The target is the Peptidase M15A C-terminal domain-containing protein, and the binder is a minibinder of 68 residues.

Target sequence: MAMLSAHFSESEFACKHCGELPAYGISSALLTGLERLRARLGRPINITSGYRCPVHNAAVGGVSNSQHVAGTAADIYVDGVSTRELARICKQIFDGVGTYVSQGFVHVDMRAGGSVPGYYLWEG

Starting design, the first template: ALSDDEARARLRREGERIFDAARARGETDHRAVGRRMFMQASEIFGAEFVRHYRIFVRVYRELAAEYA

Computed backbone of the complex, before any changes:
């Protein structure tokens, strides 16, 4: 099993449509942020969506400049941590945080390389 | 809609500009440069980018290989 970081594998980020990672790789800032989050929570992080190839992204209604296509984003949840609590912690780590309470996940991204934690916030 | 040749030429021209700027800054991580190239290409082509993505990947790989 090929690992991108200590606790996160390539397969967790591969596009569900094409099975591949982006040619330009998964953002090292994203992986670092996810490792920090995991260490803070002491719990595994479940990734429901990582990289989306342009075909898959279009099929799910994503914007053309999606952070998921850029390889800087992940949709996550953590068993035993509410969506709102997870989002609150993520705002201290990731540049972009989208809170999707009704769907049970948080979107995180490093659109600015991790330089502006909590700057881009929204609710779905 | 651009032909494949027109799309390749534009992607190459814009990609060279991005890689040249990165080189001038002393940036060594060609994958980070490639992500910036992707973001620009997605804005240029909008919804049409899906049809040029394979060409984008080829151009990115060429530029990354030249980046040293």
């Amino acid at each position: 099993m090929a690992m991108l970081s200590a606790h996160f594998s390539e397969s967790e980020f591969a596009c569900k449509h094409c099975g591949e990672l982006p040619a330009y790789g998964i953002s090292s800032a994203l992986l670092t942020g996810l490792e920090r989050l995991r260490a803070r929570l002491g719990r595994p992080i479940n990734i429901t969506s990582g990289y989306r190839c342009p075909v898959h992204n279009a099929a799910v209604g994503g914007v053309s400049n999606s952070q998921h296509v850029a390889g800087t984003a992940a949709d996550i949840y953590v068993d035993g941590v509410s969506t709102r609590e997870l989002a609150r912690i993520c705002k201290q780590i990731f540049d972009g945080v989208g809170t999707y309470v009704s769907q049970g996940f948080v979107h995180v991204d490093m659109r600015a390389g991790g330089s502006v934690p909590g700057y881009y916030l929204w609710e779905g | 809609a651009l032909s494949d040749d027109e799309a390749r030429a534009r992607l190459r021209r814009e990609g060279e500009r991005i890689f040249d700027a990165a080189r001038a800054r002393g940036e060594t991580d060609h994958r980070a440069v490639g992500r910036r190239m992707f973001m620009q290409a997605s804005e240029i082509f909008g919804a049409e980018f899906v049809r040029h993505y394979r060409i984008f990947v080829r151009v990115y790989r060429e530029l990354a290989a030249e980046y040293a």

Nobody has measured binding for any of these designs; both the structures and the effects described here were computed by a structure prediction model.

The first design carried two mutations, R31V/Y60W. R31 sits on the binder's helix 2, where it packed against the target's Y24. Y60, on helix 3, lay against the target's A23 and Y24. Together the changes swapped a long charged side chain for a short greasy one and a phenol ring for a bulkier indole. The design is predicted to bind far more weakly than the template. The model no longer placed the complex with confidence, so no new contacts can be read for either residue. One possible reason is that the larger W60 did not fit where the tyrosine had, but the two mutations were made together and neither can be blamed alone. The starting design remained the template.

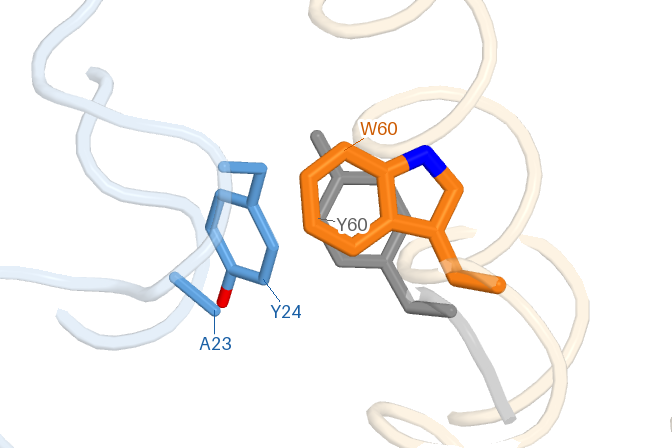
Close-up of Y60W, with the old side chain in gray, the new one in orange and the target's A23 and Y24 in blue. Only one of the repeated predictions is pictured each time, with dashes for its possible hydrogen bonds; some don't hold up in repeat predictions, and the text doesn't count them.

The next design changed one residue, Y53Q. Y53 is on helix 3 of the binder, where it formed a hydrogen bond to the target's Y51 and packed on the target's P54. Glutamine keeps a polar end but has no aromatic ring. A large loss of predicted binding followed, and the interface was no longer modelled confidently, leaving no contacts to compare. The likely reason is the loss of the ring, which had offered the proline a broad nonpolar surface. The template did not change.

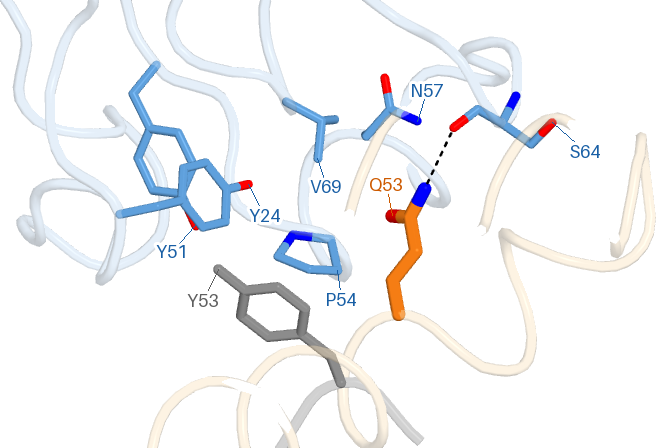
Close-up of Y53Q with the target's Y24, Y51, P54, N57, S64 and V69.

The third design tested S42A. S42, on helix 2, packed against the target's N65 without any hydrogen bond to it. Alanine is about the same size and simply lacks the hydroxyl group. Predicted binding was essentially unchanged. A42 still rested on N65, which suggests that the serine's hydroxyl had been contributing little. With no gain to carry forward, the template kept its serine.

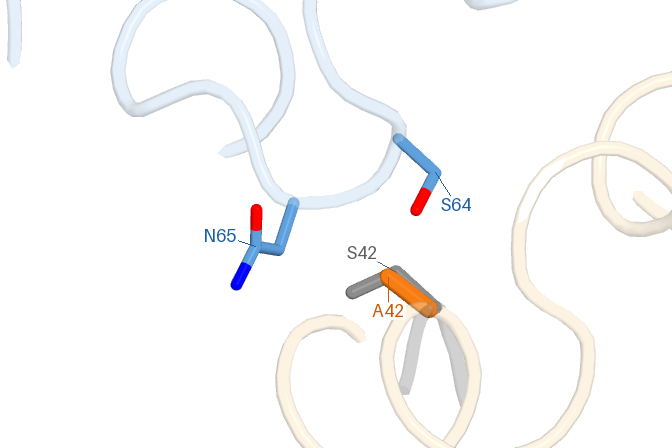
Close-up of S42A with the target's S64 and N65.

Two mutations came together in the next design, R35L/A47Q. R35 was the most connected residue on helix 2: its side chain hydrogen-bonded to the backbone of the target's Y24 and G25, and it also packed on the target's Y24, S27 and A70. A47, on helix 3, made only a marginal contact with the target's S64. This design is expected to be a weaker binder than the template. Neither new side chain could be assigned a reliable position against the target. Leucine cannot form the hydrogen bonds that arginine made, which probably accounts for part of the loss, although the share due to A47Q is unknown. The template stayed as it was.

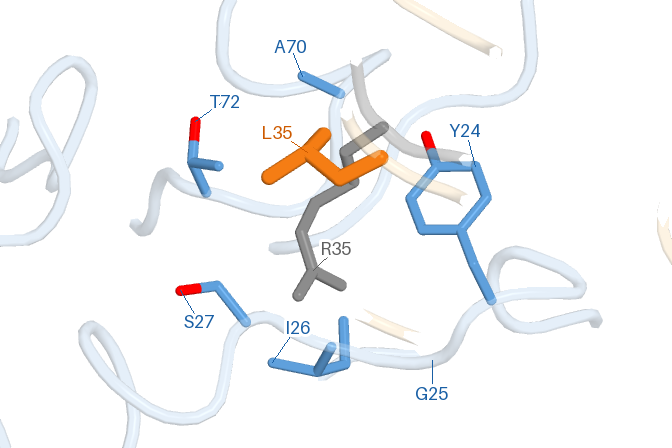
Close-up of R35L with the target's Y24, G25, I26, S27, A70 and T72.

Next came S42A/Y60F. S42 again started from its contact with the target's N65, and Y60 from its packing on the target's A23 and Y24. Phenylalanine keeps the ring of tyrosine and drops only the hydroxyl. Predicted binding came out level with the template. Both new residues held the same contacts as the old ones: A42 on N65, and F60 on A23 and Y24. It seems that the aromatic ring at position 60 matters more here than its hydroxyl. The starting design was still the template.

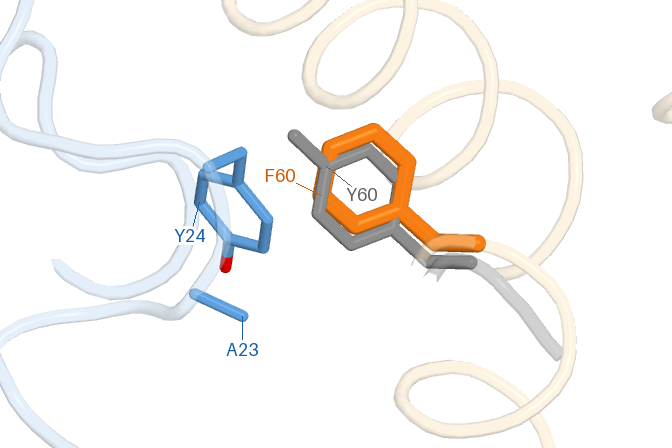
Close-up of Y60F with the target's A23 and Y24.

Position 53 was then changed again, this time with Y53E. The tyrosine being replaced was the one hydrogen-bonded to the target's Y51 and packed on P54. Glutamate is flexible, has no ring and carries a negative charge. The mutation is predicted to weaken binding. No dependable placement emerged, so the new contacts are unknown. As with glutamine, the missing ring is a plausible cause, and a charged group is also poorly suited to packing on a proline. The template was retained.

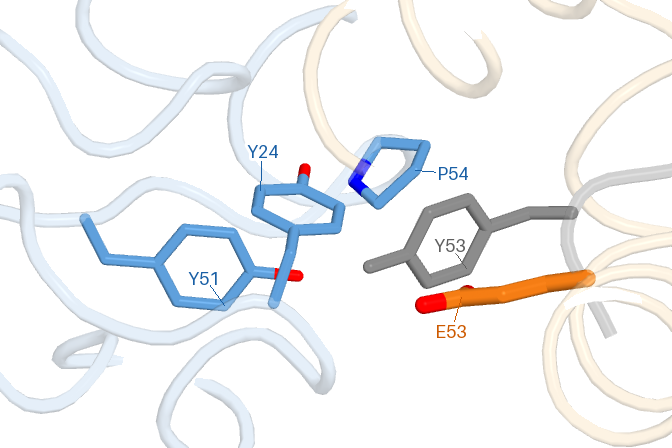
Close-up of Y53E with the target's Y24, Y51 and P54.

The following design paired two changes on helix 2, M39F/S42V. M39 and S42 are neighbors on the same face of the helix, and both packed on the target's N65. The mutations put an aromatic ring in place of a flexible thioether chain and a small branched nonpolar side chain in place of a polar one. The result was a large predicted gain in binding. F39 now packed on A70 of the target as well as N65, and V42 reached S64 as well as N65. Elsewhere, the binder's F38 gained contact with N65, and its F49 gained contact with the target's P54. Greater nonpolar surface probably helped, but the two mutations were not tested apart, so the credit belongs to the pair. This design became the new template, with F39 and V42 in place.

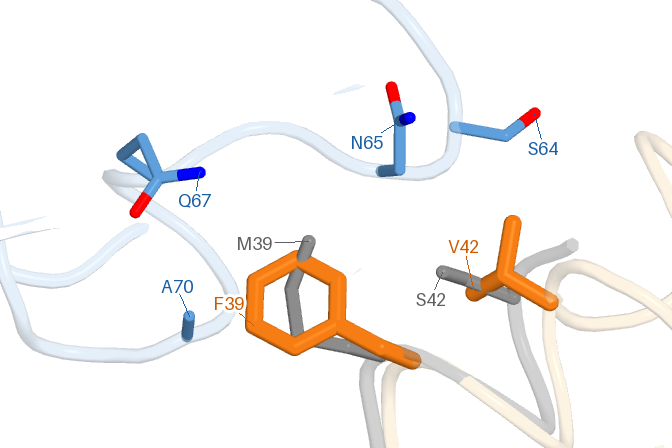
Close-up of M39F/S42V with the target's S64, N65, Q67 and A70.

On this new template, R35K was tried. R35 still bonded through its side chain to the backbone of the target's Y24 and G25 while packing on Y24, S27 and A70. Lysine preserves the positive charge but has a single amine in place of the broad guanidinium group. Predicted binding was sharply reduced, and the complex lost its confident placement. Since the charge was kept, charge alone is evidently not enough; arginine's greater capacity for hydrogen bonding is the likely difference. The template with F39 and V42 was kept.

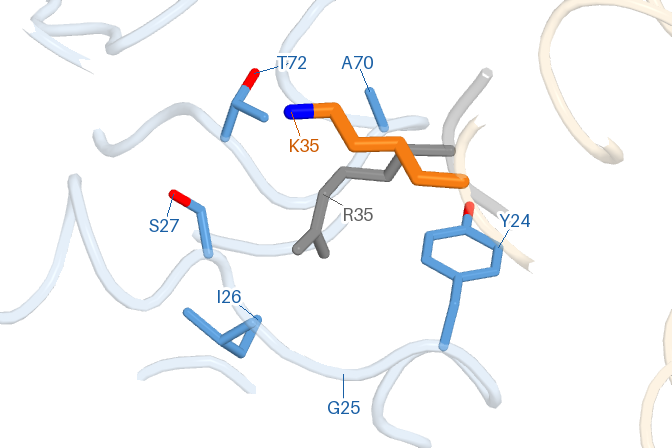
Close-up of R35K with the target's Y24, G25, I26, S27, A70 and T72.

F56V came next. F56 sits on helix 3 and packed on the target's Y24. Valine is also nonpolar, but it is much smaller and not aromatic. The design is expected to be a far weaker binder. V56 had no trustworthy position in the model, so its contacts cannot be described. Valine probably offers too little surface to cover the tyrosine as the phenylalanine did. The template was unchanged.

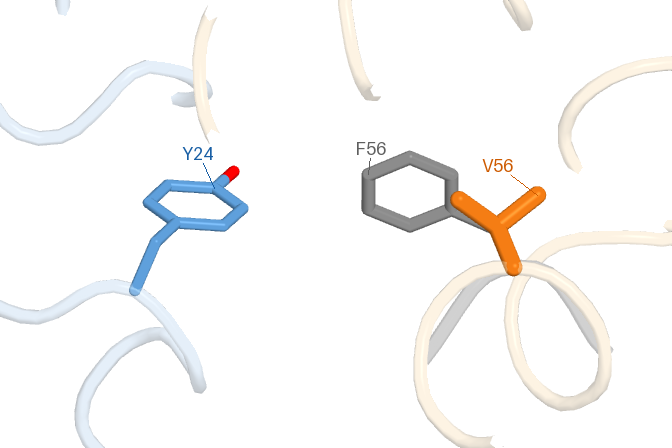
Close-up of F56V with the target's Y24.

Attention moved to one of the newer residues with F39L. F39, on helix 2, packed on the target's N65 and A70. Leucine is nonpolar too, but lacks the flat ring. A large predicted loss resulted. L39 kept no lasting contact with the target, and two other binder residues lost contacts as well: F38 with N65, and V57 with the target's A23. The likely reading is that leucine could not supply the surface that the ring had provided. F39 stayed in the template.

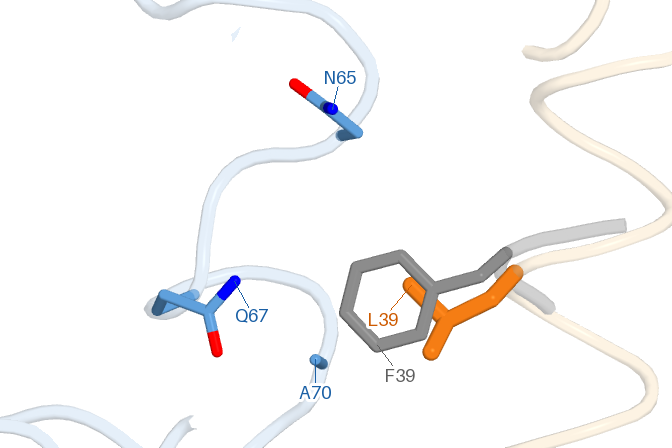
Close-up of F39L with the target's N65, Q67 and A70.

Position 56 was revisited with F56R, which replaced the ring packed on the target's Y24 with a long, positively charged side chain. Predicted binding fell by a wide margin. Once more the model could not settle on an interface, and R56 has no contacts to report. Arginine has length but no aromatic ring, and its charge is costly to bury, so it is probably a poor substitute here. The template kept F56.

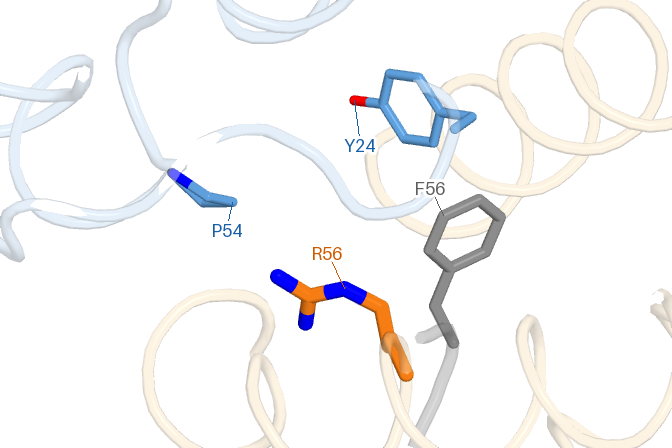
Close-up of F56R with the target's Y24 and P54.

The next mutation was F49V. F49, on helix 3, packed on the target's P54. Valine keeps the nonpolar character but is considerably smaller. The design is predicted to bind much less well than the template. V49 lost P54 and made only a fleeting contact with the target's S64. The binder's F38 also let go of N65 and A70, while R31 picked up a contact with the target's G25. The simplest inference is that valine was too small to hold on to the proline. F49 remained in the template.

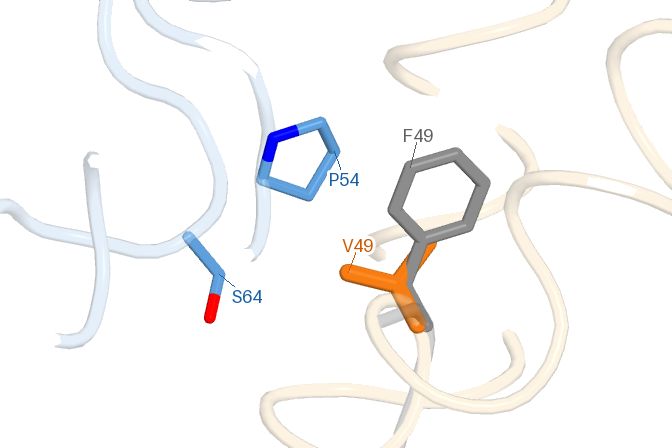
Close-up of F49V with the target's P54 and S64.

Then came a pair, F39I/V50A. F39 packed on the target's N65 and A70; V50, on helix 3, packed on the target's P54 and V55. Both replacements are nonpolar and smaller than the originals. Together they brought a large predicted loss. I39 had no steady contact with the target, and A50 kept P54 but lost V55. F38 lost N65 and V57 lost A23, although R35 gained a hydrogen bond to the backbone of A70. Reduced nonpolar surface at both positions may explain the drop, but the design does not show how much each mutation contributed. The template was not replaced.

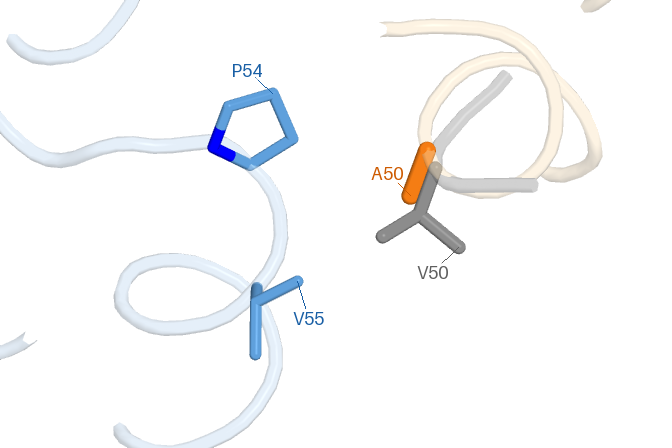
Close-up of V50A with the target's P54 and V55.

Y60M tested helix 3 again, where Y60 packed on the target's A23 and Y24. Methionine is nonpolar and fairly long, but flexible and not aromatic. The predicted loss was large, with no confident arrangement from which to read contacts. Because the change to phenylalanine had been tolerated, the absence of a ring is the likeliest problem. Y60 stayed in the template.

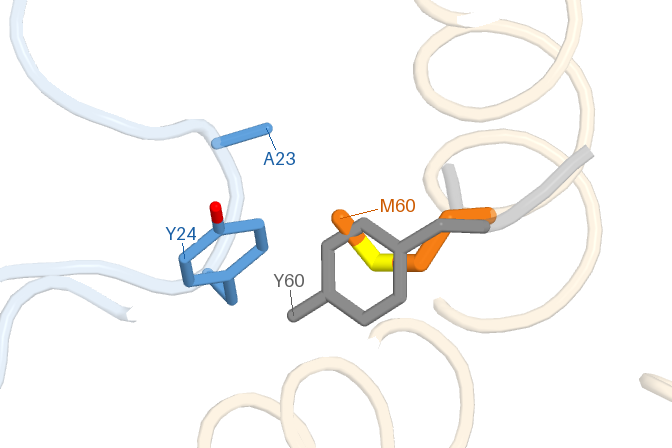
Close-up of Y60M with the target's A23 and Y24.

The next design returned to helix 2 with R31N. R31 packed on the target's Y24. Asparagine is shorter and uncharged, but still polar. The mutation is predicted to strengthen binding, by a clear though not a large step. N31 packed on Y24 just as the arginine had, so the contacts do not explain the gain; perhaps the arginine's charge was simply of no use here. N31 joined F39 and V42 in the template.

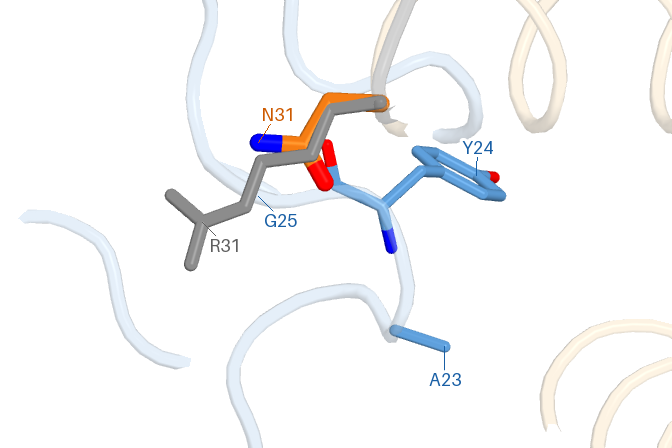
Close-up of R31N with the target's A23, Y24 and G25.

Two helix 2 positions changed at once in N31L/F39T. N31 packed on the target's Y24, and F39 on the target's N65 and A70. One mutation turned a polar residue greasy; the other exchanged an aromatic ring for a small polar side chain. The design is expected to be a much weaker binder, and neither new residue was placed reliably. Losing the ring at position 39 is a likely contributor, but the effect of N31L cannot be separated from it. The template held.

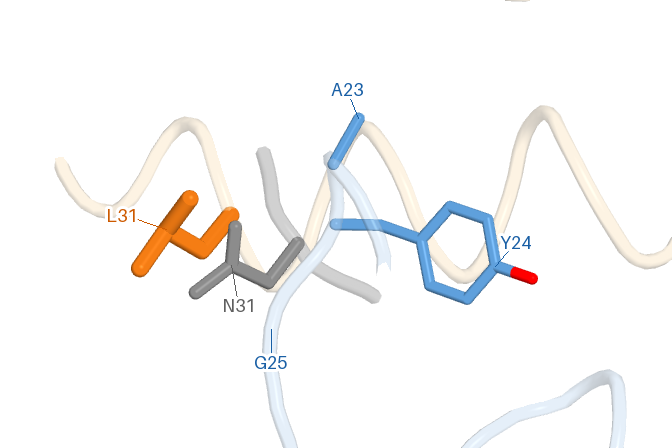
Close-up of N31L with the target's A23, Y24 and G25.

The last design combined F49Y/Y53Q on helix 3. F49 packed on the target's P54, while Y53 packed on the same proline and hydrogen-bonded to the target's Y51. Tyrosine at 49 keeps the ring and adds a hydroxyl; glutamine at 53 removes a ring. Predicted binding was reduced. Y49 and Q53 both still touched P54, but the hydrogen bond to Y51 was gone. That missing bond may account for the loss, though the paired mutations leave the effect of F49Y unresolved. The template was kept.

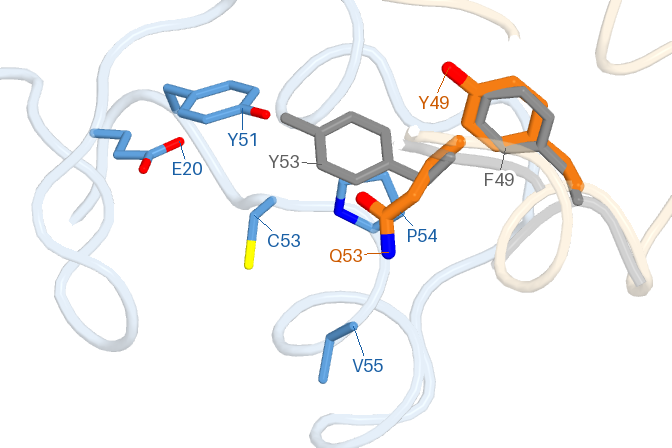
Close-up of F49Y/Y53Q with the target's E20, Y51, C53, P54 and V55.

The best design overall is therefore the starting design with R31N, M39F and S42V, and it is predicted to bind far more strongly than the start.

Final design: ALSDDEARARLRREGERIFDAARARGETDHNAVGRRMFFQAVEIFGAEFVRHYRIFVRVYRELAAEYA

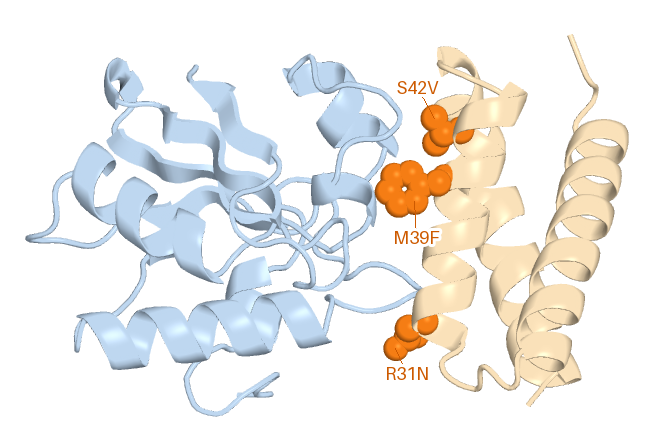
The whole final complex, with the target in pale blue, the binder in pale orange and the side chains that differ from the start as orange spheres.

Taken together, the predictions favor a binder that meets this target with two helices rich in aromatic residues. On helix 3, position 60 wants a ring against the target's A23 and Y24: phenylalanine served as well as tyrosine, while methionine did not. Position 56 favors phenylalanine over valine or arginine. Position 53 favors tyrosine, which both packs on P54 and bonds to Y51; glutamine and glutamate were each predicted to be worse. Position 49 needs more bulk than valine to cover P54, and whether tyrosine would do there is open. V50 covers P54 and V55, but its trimming to alanine was tested only alongside another change.

On helix 2, R35 appears to be the key polar residue, reaching the backbone of Y24 and G25, and lysine could not stand in for it. Position 39 favors phenylalanine against N65 and A70; leucine alone was predicted to be much worse, and isoleucine and threonine fared badly in pairs. Position 42 tolerates serine or alanine, and valine did well together with F39. Position 31 favors asparagine over arginine, while valine and leucine appeared only in losing pairs. The main things to avoid are shrinking the aromatic residues, replacing them with flexible or charged side chains, and giving up the arginine at 35.